Client: The target is the nucleotidyl transferase AbiEii toxin of a type IV toxin-antitoxin system from Mesorhizobium.

Target sequence: MTTIEATRTFWDKVVVAHGLRRWYERRGELRQEGQRVSRHYYDLHCLLGSETGKAALGDLDLGADCVRHARMFFDRPDYDLASAVPGSFAIAPAPKMVDALTRDYANTAAMIFGTPPSFDDILESARQIEQDINTHS

Starting minibinder: GEEELFKKLQKKFIKFFKKLVKKFGVKPVKSYWKILIKSGSVSTFLYWTFDEVLDDEDDVEDLKEVFEKHKDELAEAISELLEELEEEQ

In silico complex, binder last:
């Protein structure tokens, strides 16, 4: 059985991605653009490739708890965390967000040891996560 | 200097957590803080808190750099604060 401490980081990053997407939809700007905000998407990509991330993806109860916690502490309307539920999670960046995140990723990639993954692969991981958690019934 | 920026950062975070304790009580806040420590989520939570408490400060870029360097020290200060507030109850 996966403990709350073993898989929570994955879901915390999912909630961040949702908040960034909703913020962009409401404000027209990428929050913290140029300050390696793309790192959150890189982290999701890396976690999805791990056993911890794969196990976390199936633990929707943990996901709901992470959302509830985020709503306690970070209750801004522009994050629209009320919509962070299966069926309406918005994890993949909006199309207009992608250009800004791609520019930001140059800064994130410069800090990665070794060969950084392509940003296209990172975007695909975000789309996969969104599809998986929204089509779970 | 760096030391004064860190003290400013600490004050902002301490104020945020005191507000949470006032709203929810010390035991629920401390319980969740312990969960974050055990799950390895403290850094993500602190990063989000930074956005909440410091998003309109003039020196936010300098504060962010100090935050990245000293996140562990900040987490320890928060743990100490929550212990102190619980003892006062």
């Amino acid at each position: 059985m996966t403990t709350i401490e073993a898989t929570r980081t994955f879901w915390d990053k999912v909630v961040v991605a949702h908040g960034l997407r909703r913020w962009y939809e409401r404000r027209g700007e990428l929050r913290q653009e140029g300050q390696r905000v793309s790192r959150h998407y890189y982290d999701l990509h890396c976690l999805l490739g791990s056993e911890t991330g794969k196990a976390a993806l199936g633990d929707l109860d943990l996901g709901a708890d992470c959302v509830r916690h985020a709503r306690m502490f970070f209750d801004r309307p522009d994050y629209d965390l009320a919509s962070a539920v299966p069926g309406s999670f918005a994890i993949a960046p909006a199309p207009k967000m992608v250009d800004a995140l791609t520019r930001d990723y140059a800064n994130t990639a410069a800090m990665i040891f070794g060969t950084p993954p392509s940003f296209d692969d990172i975007l695909e991981s975000a789309r996969q996560i969104e599809q998986d958690i929204n089509t779970h019934s | 200097g760096e030391e004064e920026l860190f003290k400013k950062l600490q004050k902002k975070f301490i104020k945020f957590f005191k507000k949470l304790v006032k709203k929810f009580g010390v035991k629920p806040v401390k319980s969740y803080w312990k969960i974050l420590i055990k799950s390895g989520s403290v850094s993500t939570f602190l990063y989000w808190t930074f956005d909440e408490v410091l998003d309109d400060e003039d020196d936010v870029e300098d504060l962010k750099e100090v935050f990245e360097k000293h996140k562990d020290e900040l987490a320890e200060a928060i743990s100490e604060l929550l212990e102190e507030l619980e003892e006062e109850q």

Consultant: The structures and the effect of every swap come from computational predictions, not from measurements.

Client: The first step is W48I. Binder W48, on helix 3, rests against target V15, V16, A70, F74 and Y79. If we introduce this swap, should we expect the binder to improve?

Consultant: No, expect a decline. The variant has no reliable predicted placement, so its contacts can't be read. Isoleucine is probably too small to cover the hydrophobic patch that tryptophan spans.

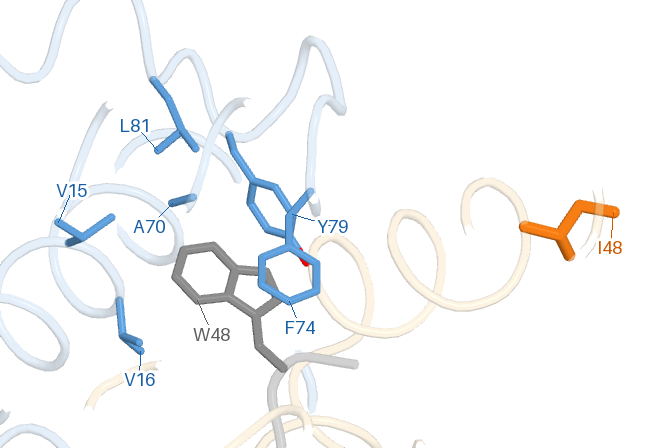
W48I laid onto the earlier design's pose near target V15, V16, A70, F74 and Y79, with the old side chain gray, the new one orange and target residues blue. In every panel, a dashed line is a polar contact in that particular model; the text counts only contacts that most of the models share.

Client: Binder F45 lies against target F73 and F74. Would the design bind better or worse after F45E?

Consultant: Neither, predicted binding is similar. The variant's pose is uncertain, though, so contacts can't explain why trading a ring for a charge makes so little difference. We keep the starting design.

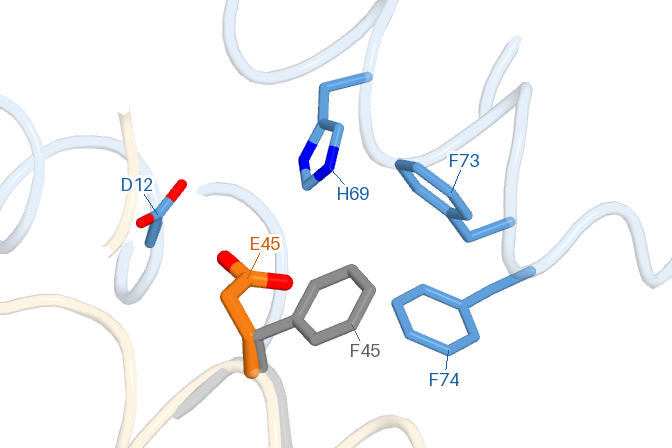
F45E laid onto the earlier design's pose, beside target D12, H69, F73 and F74.

Client: Binder S39 touches target R8, and W48 covers that hydrophobic patch. Is S39F+W48L worth synthesizing if my goal is tighter binding?

Consultant: No, it is predicted to bind worse, and no dependable pose emerges. Shrinking W48 is a plausible cause, given W48I, but this step can't separate the two swaps.

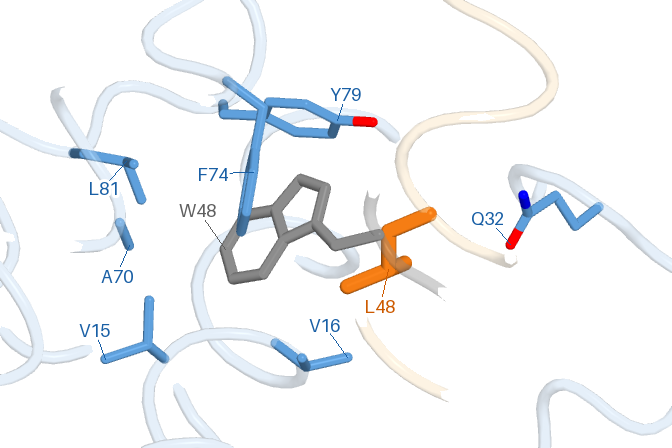
W48L with target V15, V16, A70, F74, Y79 and L81.

Client: Consider F50L, at a helix 3 position with no consistent target contact. Does it raise, lower or preserve binding?

Consultant: It raises predicted binding, making this the best design so far. L50 only grazes target Q35, while binder T44 gains a hydrogen bond to target K13. The benefit may be indirect, with the smaller side chain letting the helix settle differently.

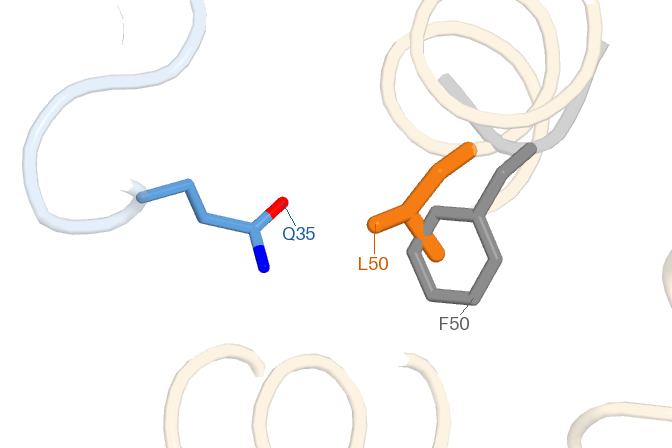
F50L beside target Q35.

Client: On helix 1, the binder's L20 leans on target F73. If we add L20K, should we expect an improvement?

Consultant: Yes, a large one is expected, and L20K joins F50L. K20 still lies against F73 and also hydrogen-bonds to its backbone. Lysine may suit this spot because its long carbon chain can cover a ring while its polar tip reaches backbone or water.

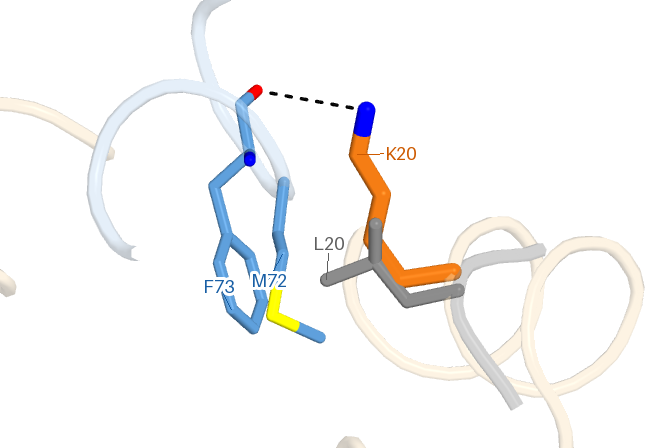
L20K beside target M72 and F73.

Client: Binder E68, on helix 4, now forms a salt bridge with target R36. Would binding be better or worse after E68F?

Consultant: Worse, according to the prediction. F68 only brushes target R36 and R39, and binder F17 loses a contact with target F73 that came with L20K. An acid probably suits these arginines better than an uncharged ring does.

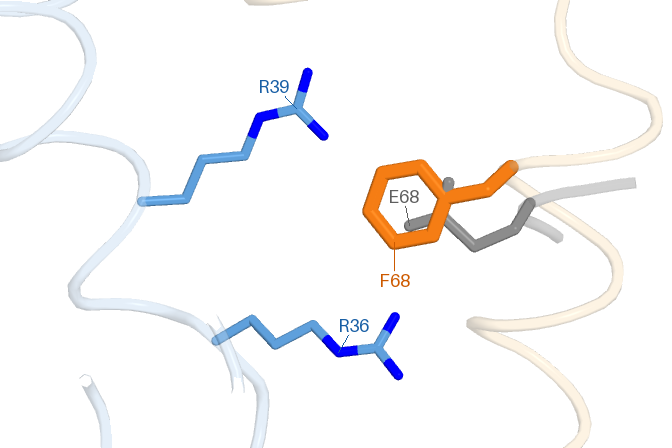
E68F near target R36 and R39.

Client: Binder S39 meets target R8, while binder K64 lies along target Q35 and hydrogen-bonds to its side chain and backbone. Is S39R+K64T worth making for tighter binding?

Consultant: No, expect weaker binding. R39 forms salt bridges with target D12 and D65, but T64 has no lasting contact. Binder I35, E52 and D55 also lose their respective contacts with target R8, Y79 and R31. The new bridges apparently don't repay those losses, though neither swap can be blamed alone.

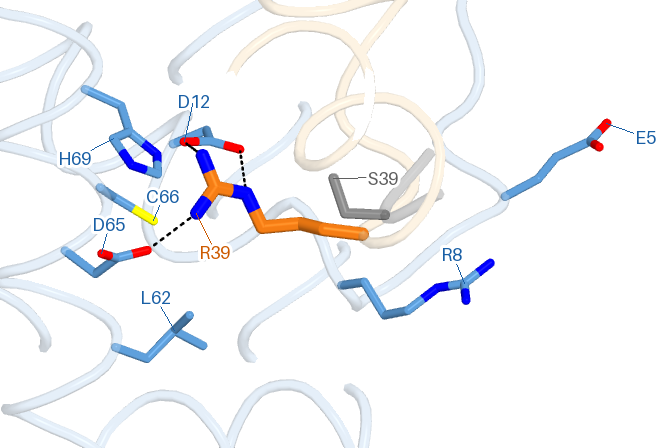
S39R among target E5, R8, D12, D65 and H69.

Client: Consider W48D. In the best design so far, W48 covers target V15, V16, A70, F74 and L81. Does the swap raise, lower or preserve binding?

Consultant: It lowers predicted binding. D48 pairs with target K13 and R39 and touches H40. Other salt bridges appear, but binder S39, S41 and E68 lose contacts. As with isoleucine and leucine, the likely problem is that a smaller residue can't replace tryptophan's broad nonpolar face.

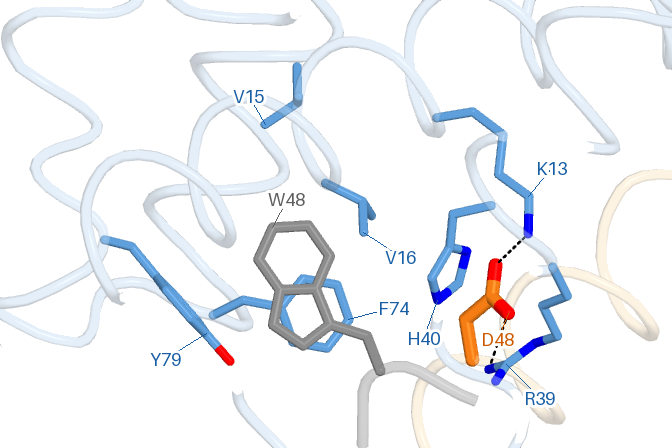
W48D with target K13, V15, V16, R39, H40 and F74.

Client: Binder T49 just reaches target F74. If we introduce T49E, should we expect the binder to improve?

Consultant: No, expect a steep decline, with no trustworthy pose. Without contacts to inspect, I can only suggest that a longer, charged side chain fits poorly beside F74. The best design so far still carries just F50L+L20K.

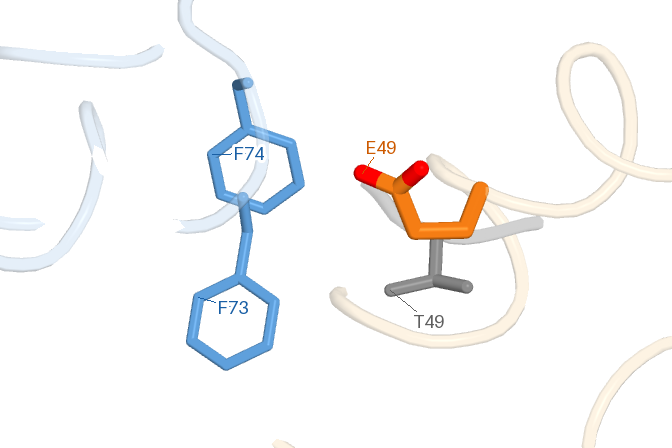
T49E near target F73 and F74.

Client: Binder Y47 rests on target R39, and binder D51 touches target Q32, with a backbone hydrogen bond to it. Would the design bind better or worse after Y47D+D51M?

Consultant: Better, by the prediction, and both swaps carry forward. D47 sits against target R39 and H40, forming a salt bridge with R39. M51 contacts the target's L20, R31 and Q32, with a backbone hydrogen bond to R31. Charge pairing and added nonpolar contact could each help, but their shares are unknown.

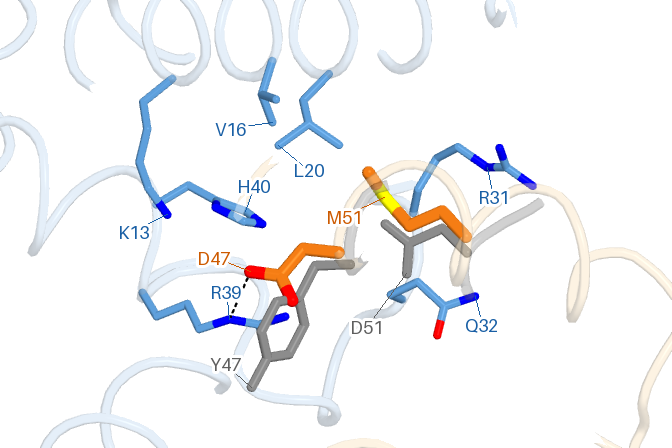
Y47D+D51M with target L20, R31, Q32, R39 and H40.

Client: Binder L36, on helix 2, has only a glancing contact with target D12. Is L36Y worth synthesizing for tighter binding?

Consultant: Probably not; predicted binding looks unchanged, so L36 stays. Y36 reaches target F73, and binder Y32, I35 and K64 gain contacts with target M72, H69 and Q35. The salt bridge from binder E68 to target R36 disappears, so gains and losses may cancel.

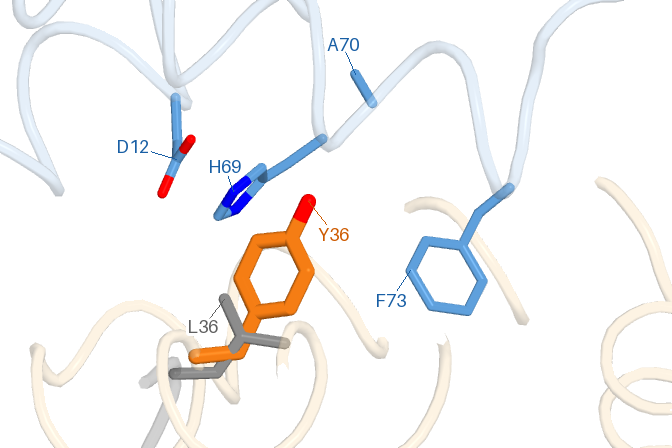
L36Y near target D12, H69, A70 and F73.

Client: Consider K20Q, replacing the lysine that lies against target F73 and bonds to its backbone. Does it raise, lower or preserve binding?

Consultant: It is expected to preserve it, and we keep K20. Q20 stays against F73 without the hydrogen bond. That suggests neither the bond nor the positive charge is essential, and that a long side chain with a polar end may be what counts.

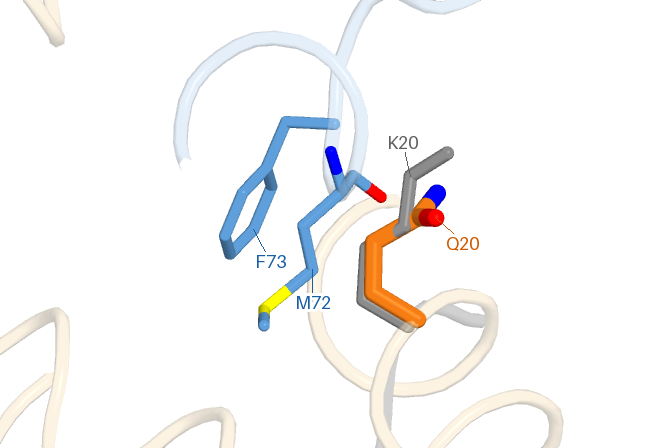
K20Q beside target M72 and F73.

Client: Binder D47 touches target H40 and has its salt bridge to R39. If we introduce D47Q, should we expect an improvement?

Consultant: Yes, improvement is expected, and this becomes the best design so far. Q47 hydrogen-bonds to target K13 instead, and binder E61 replaces E68 as the partner of target R36. Binder S41 loses its bond to target D12, and M51 its contact with target L20. Glutamine's longer, neutral side chain may fit better here, and the aspartate's salt bridge seems dispensable.

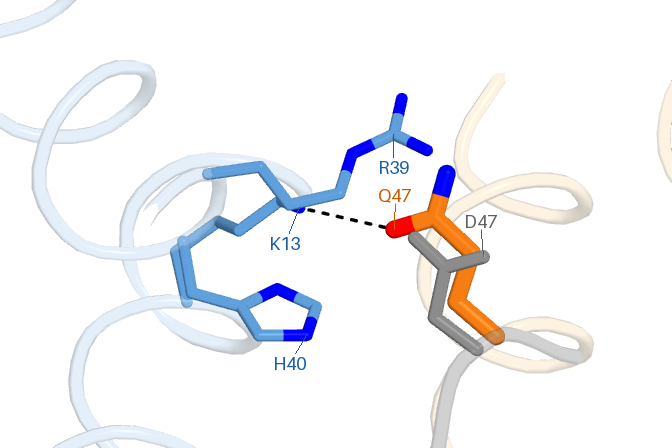
D47Q with target K13, R39 and H40.

Client: In this design, binder L36 lightly brushes target R8 and D12. Would binding be better or worse after L36Y now?

Consultant: Worse, the prediction says, so L36 stays. Y36 again reaches target F73, and binder F17, V29 and Y32 gain contacts with M72 or F73. However, binder Y32 loses its hydrogen bond to target R8. That loss may explain why a previously neutral swap now hurts.

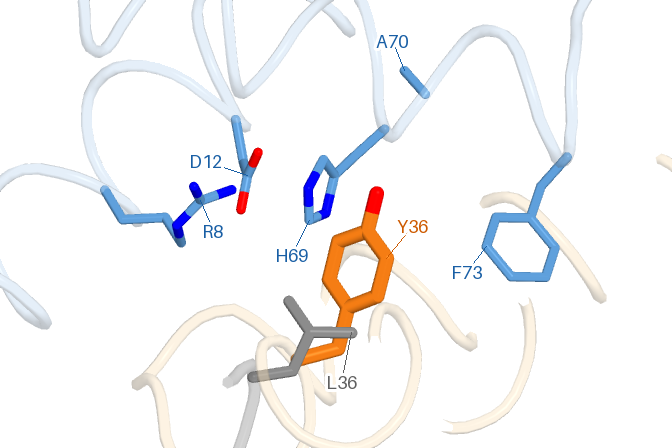
L36Y near target R8, D12, H69, A70 and F73.

Client: Binder T44 sits against target D12 and K13, while binder E65 has no regular partner on the target. Is T44V+E65K worth making for tighter binding?

Consultant: No, it is predicted to bind worse. V44 keeps the same neighbours and K65 remains off the interface. Binder F17 and S41 regain contacts, but Y32 loses its bond to target R8. Removing a hydroxyl beside charged residues could be costly, as could reversing the charge on helix 4; the contacts don't settle it.

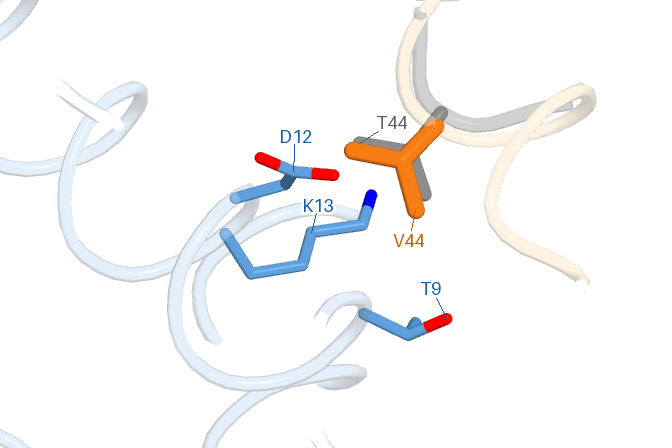
T44V beside target T9, D12 and K13.

Client: Consider Y32F+F45D. Binder Y32 bonds to target R8 and lies against H69 and F73, while binder F45 meets target F73 and F74. Does the pair raise, lower or preserve binding?

Consultant: It sharply lowers predicted binding, and the binder shifts on the target. F32 touches H69, F73 and F74 but has no hydroxyl for R8, and D45 hydrogen-bonds to H69. Binder F16 and V29 come off target F73, and S39 leaves R8. Losing the hydroxyl and the ring may both matter. Since F45E changed little in the starting design, I wouldn't blame position 45 alone.

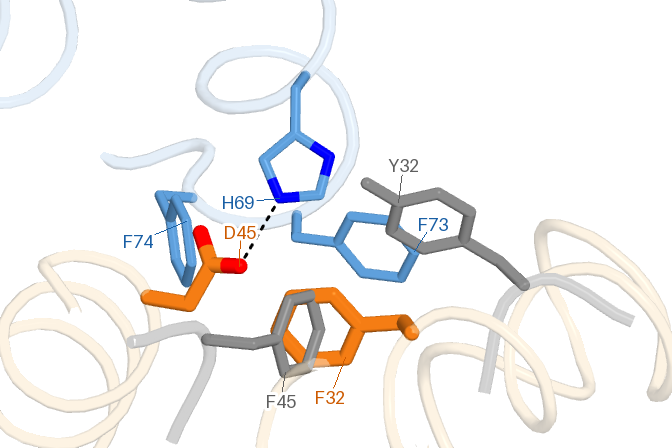
Y32F+F45D with the old binder laid onto the new pose, near target H69, F73 and F74.

Client: Binder F24 rests on target M72, and binder T44 on target D12 and K13. If we introduce F24K+T44A, should we expect the binder to improve?

Consultant: No, expect no meaningful change, so neither swap is kept. K24 still touches M72, and A44 meets target T9. Binder T49 and M51 gain contacts with target F74 and L20, while S39 and W48 lose theirs with target R8 and L81. These small changes may balance out.

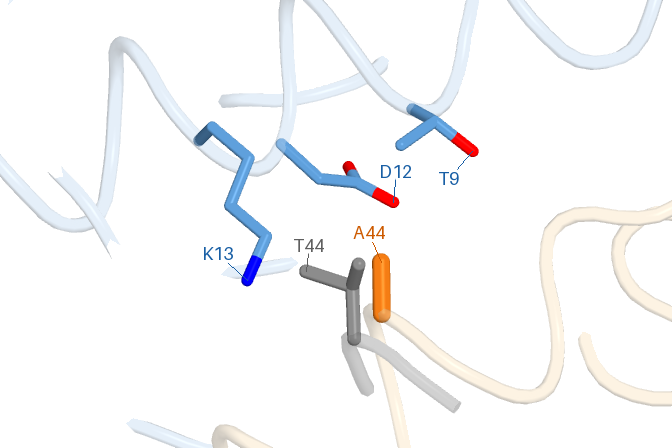
T44A beside target T9, D12 and K13.

Client: Which design is best overall?

Consultant: The one from the D47Q step. Relative to the start it carries L20K+Y47Q+F50L+D51M, and it is predicted to bind far better, with a confidently modelled interface.

Final sequence: GEEELFKKLQKKFIKFFKKKVKKFGVKPVKSYWKILIKSGSVSTFLQWTLMEVLDDEDDVEDLKEVFEKHKDELAEAISELLEELEEEQ

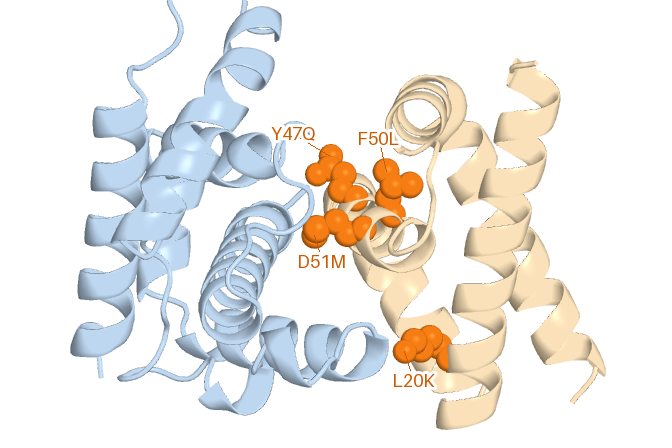
The whole final complex, with the target pale blue, the binder pale orange and the side chains that differ from the start as orange spheres.

Client: So what does this target want from a binder?

Consultant: The predictions favor a large aromatic residue at binder position 48, where tryptophan spans target V15, V16, A70, F74, Y79 and L81. Next to it, binder F16, V29, Y32 and F45 gather around target F73, with the tyrosine's hydroxyl reaching R8. Position 20 does best with a long, polar-tipped side chain, either lysine or glutamine.

On helix 3, they favor glutamine at 47 for target K13 and leucine over phenylalanine at 50. Methionine at 51 fits against target R31 and Q32, though its own effect is never isolated. Around this core, binder E52, D55, E61 and E68 offer acids to the target's arginines, and binder K64 bonds to the backbone of target Q35.

The predictions argue against shrinking W48, putting glutamate at 49, or trading E68 for an aromatic ring. They also disfavor removing the Y32 hydroxyl and the F45 ring together. Tyrosine at 36 adds contacts without any predicted gain, so a new contact needs weighing against whatever it displaces.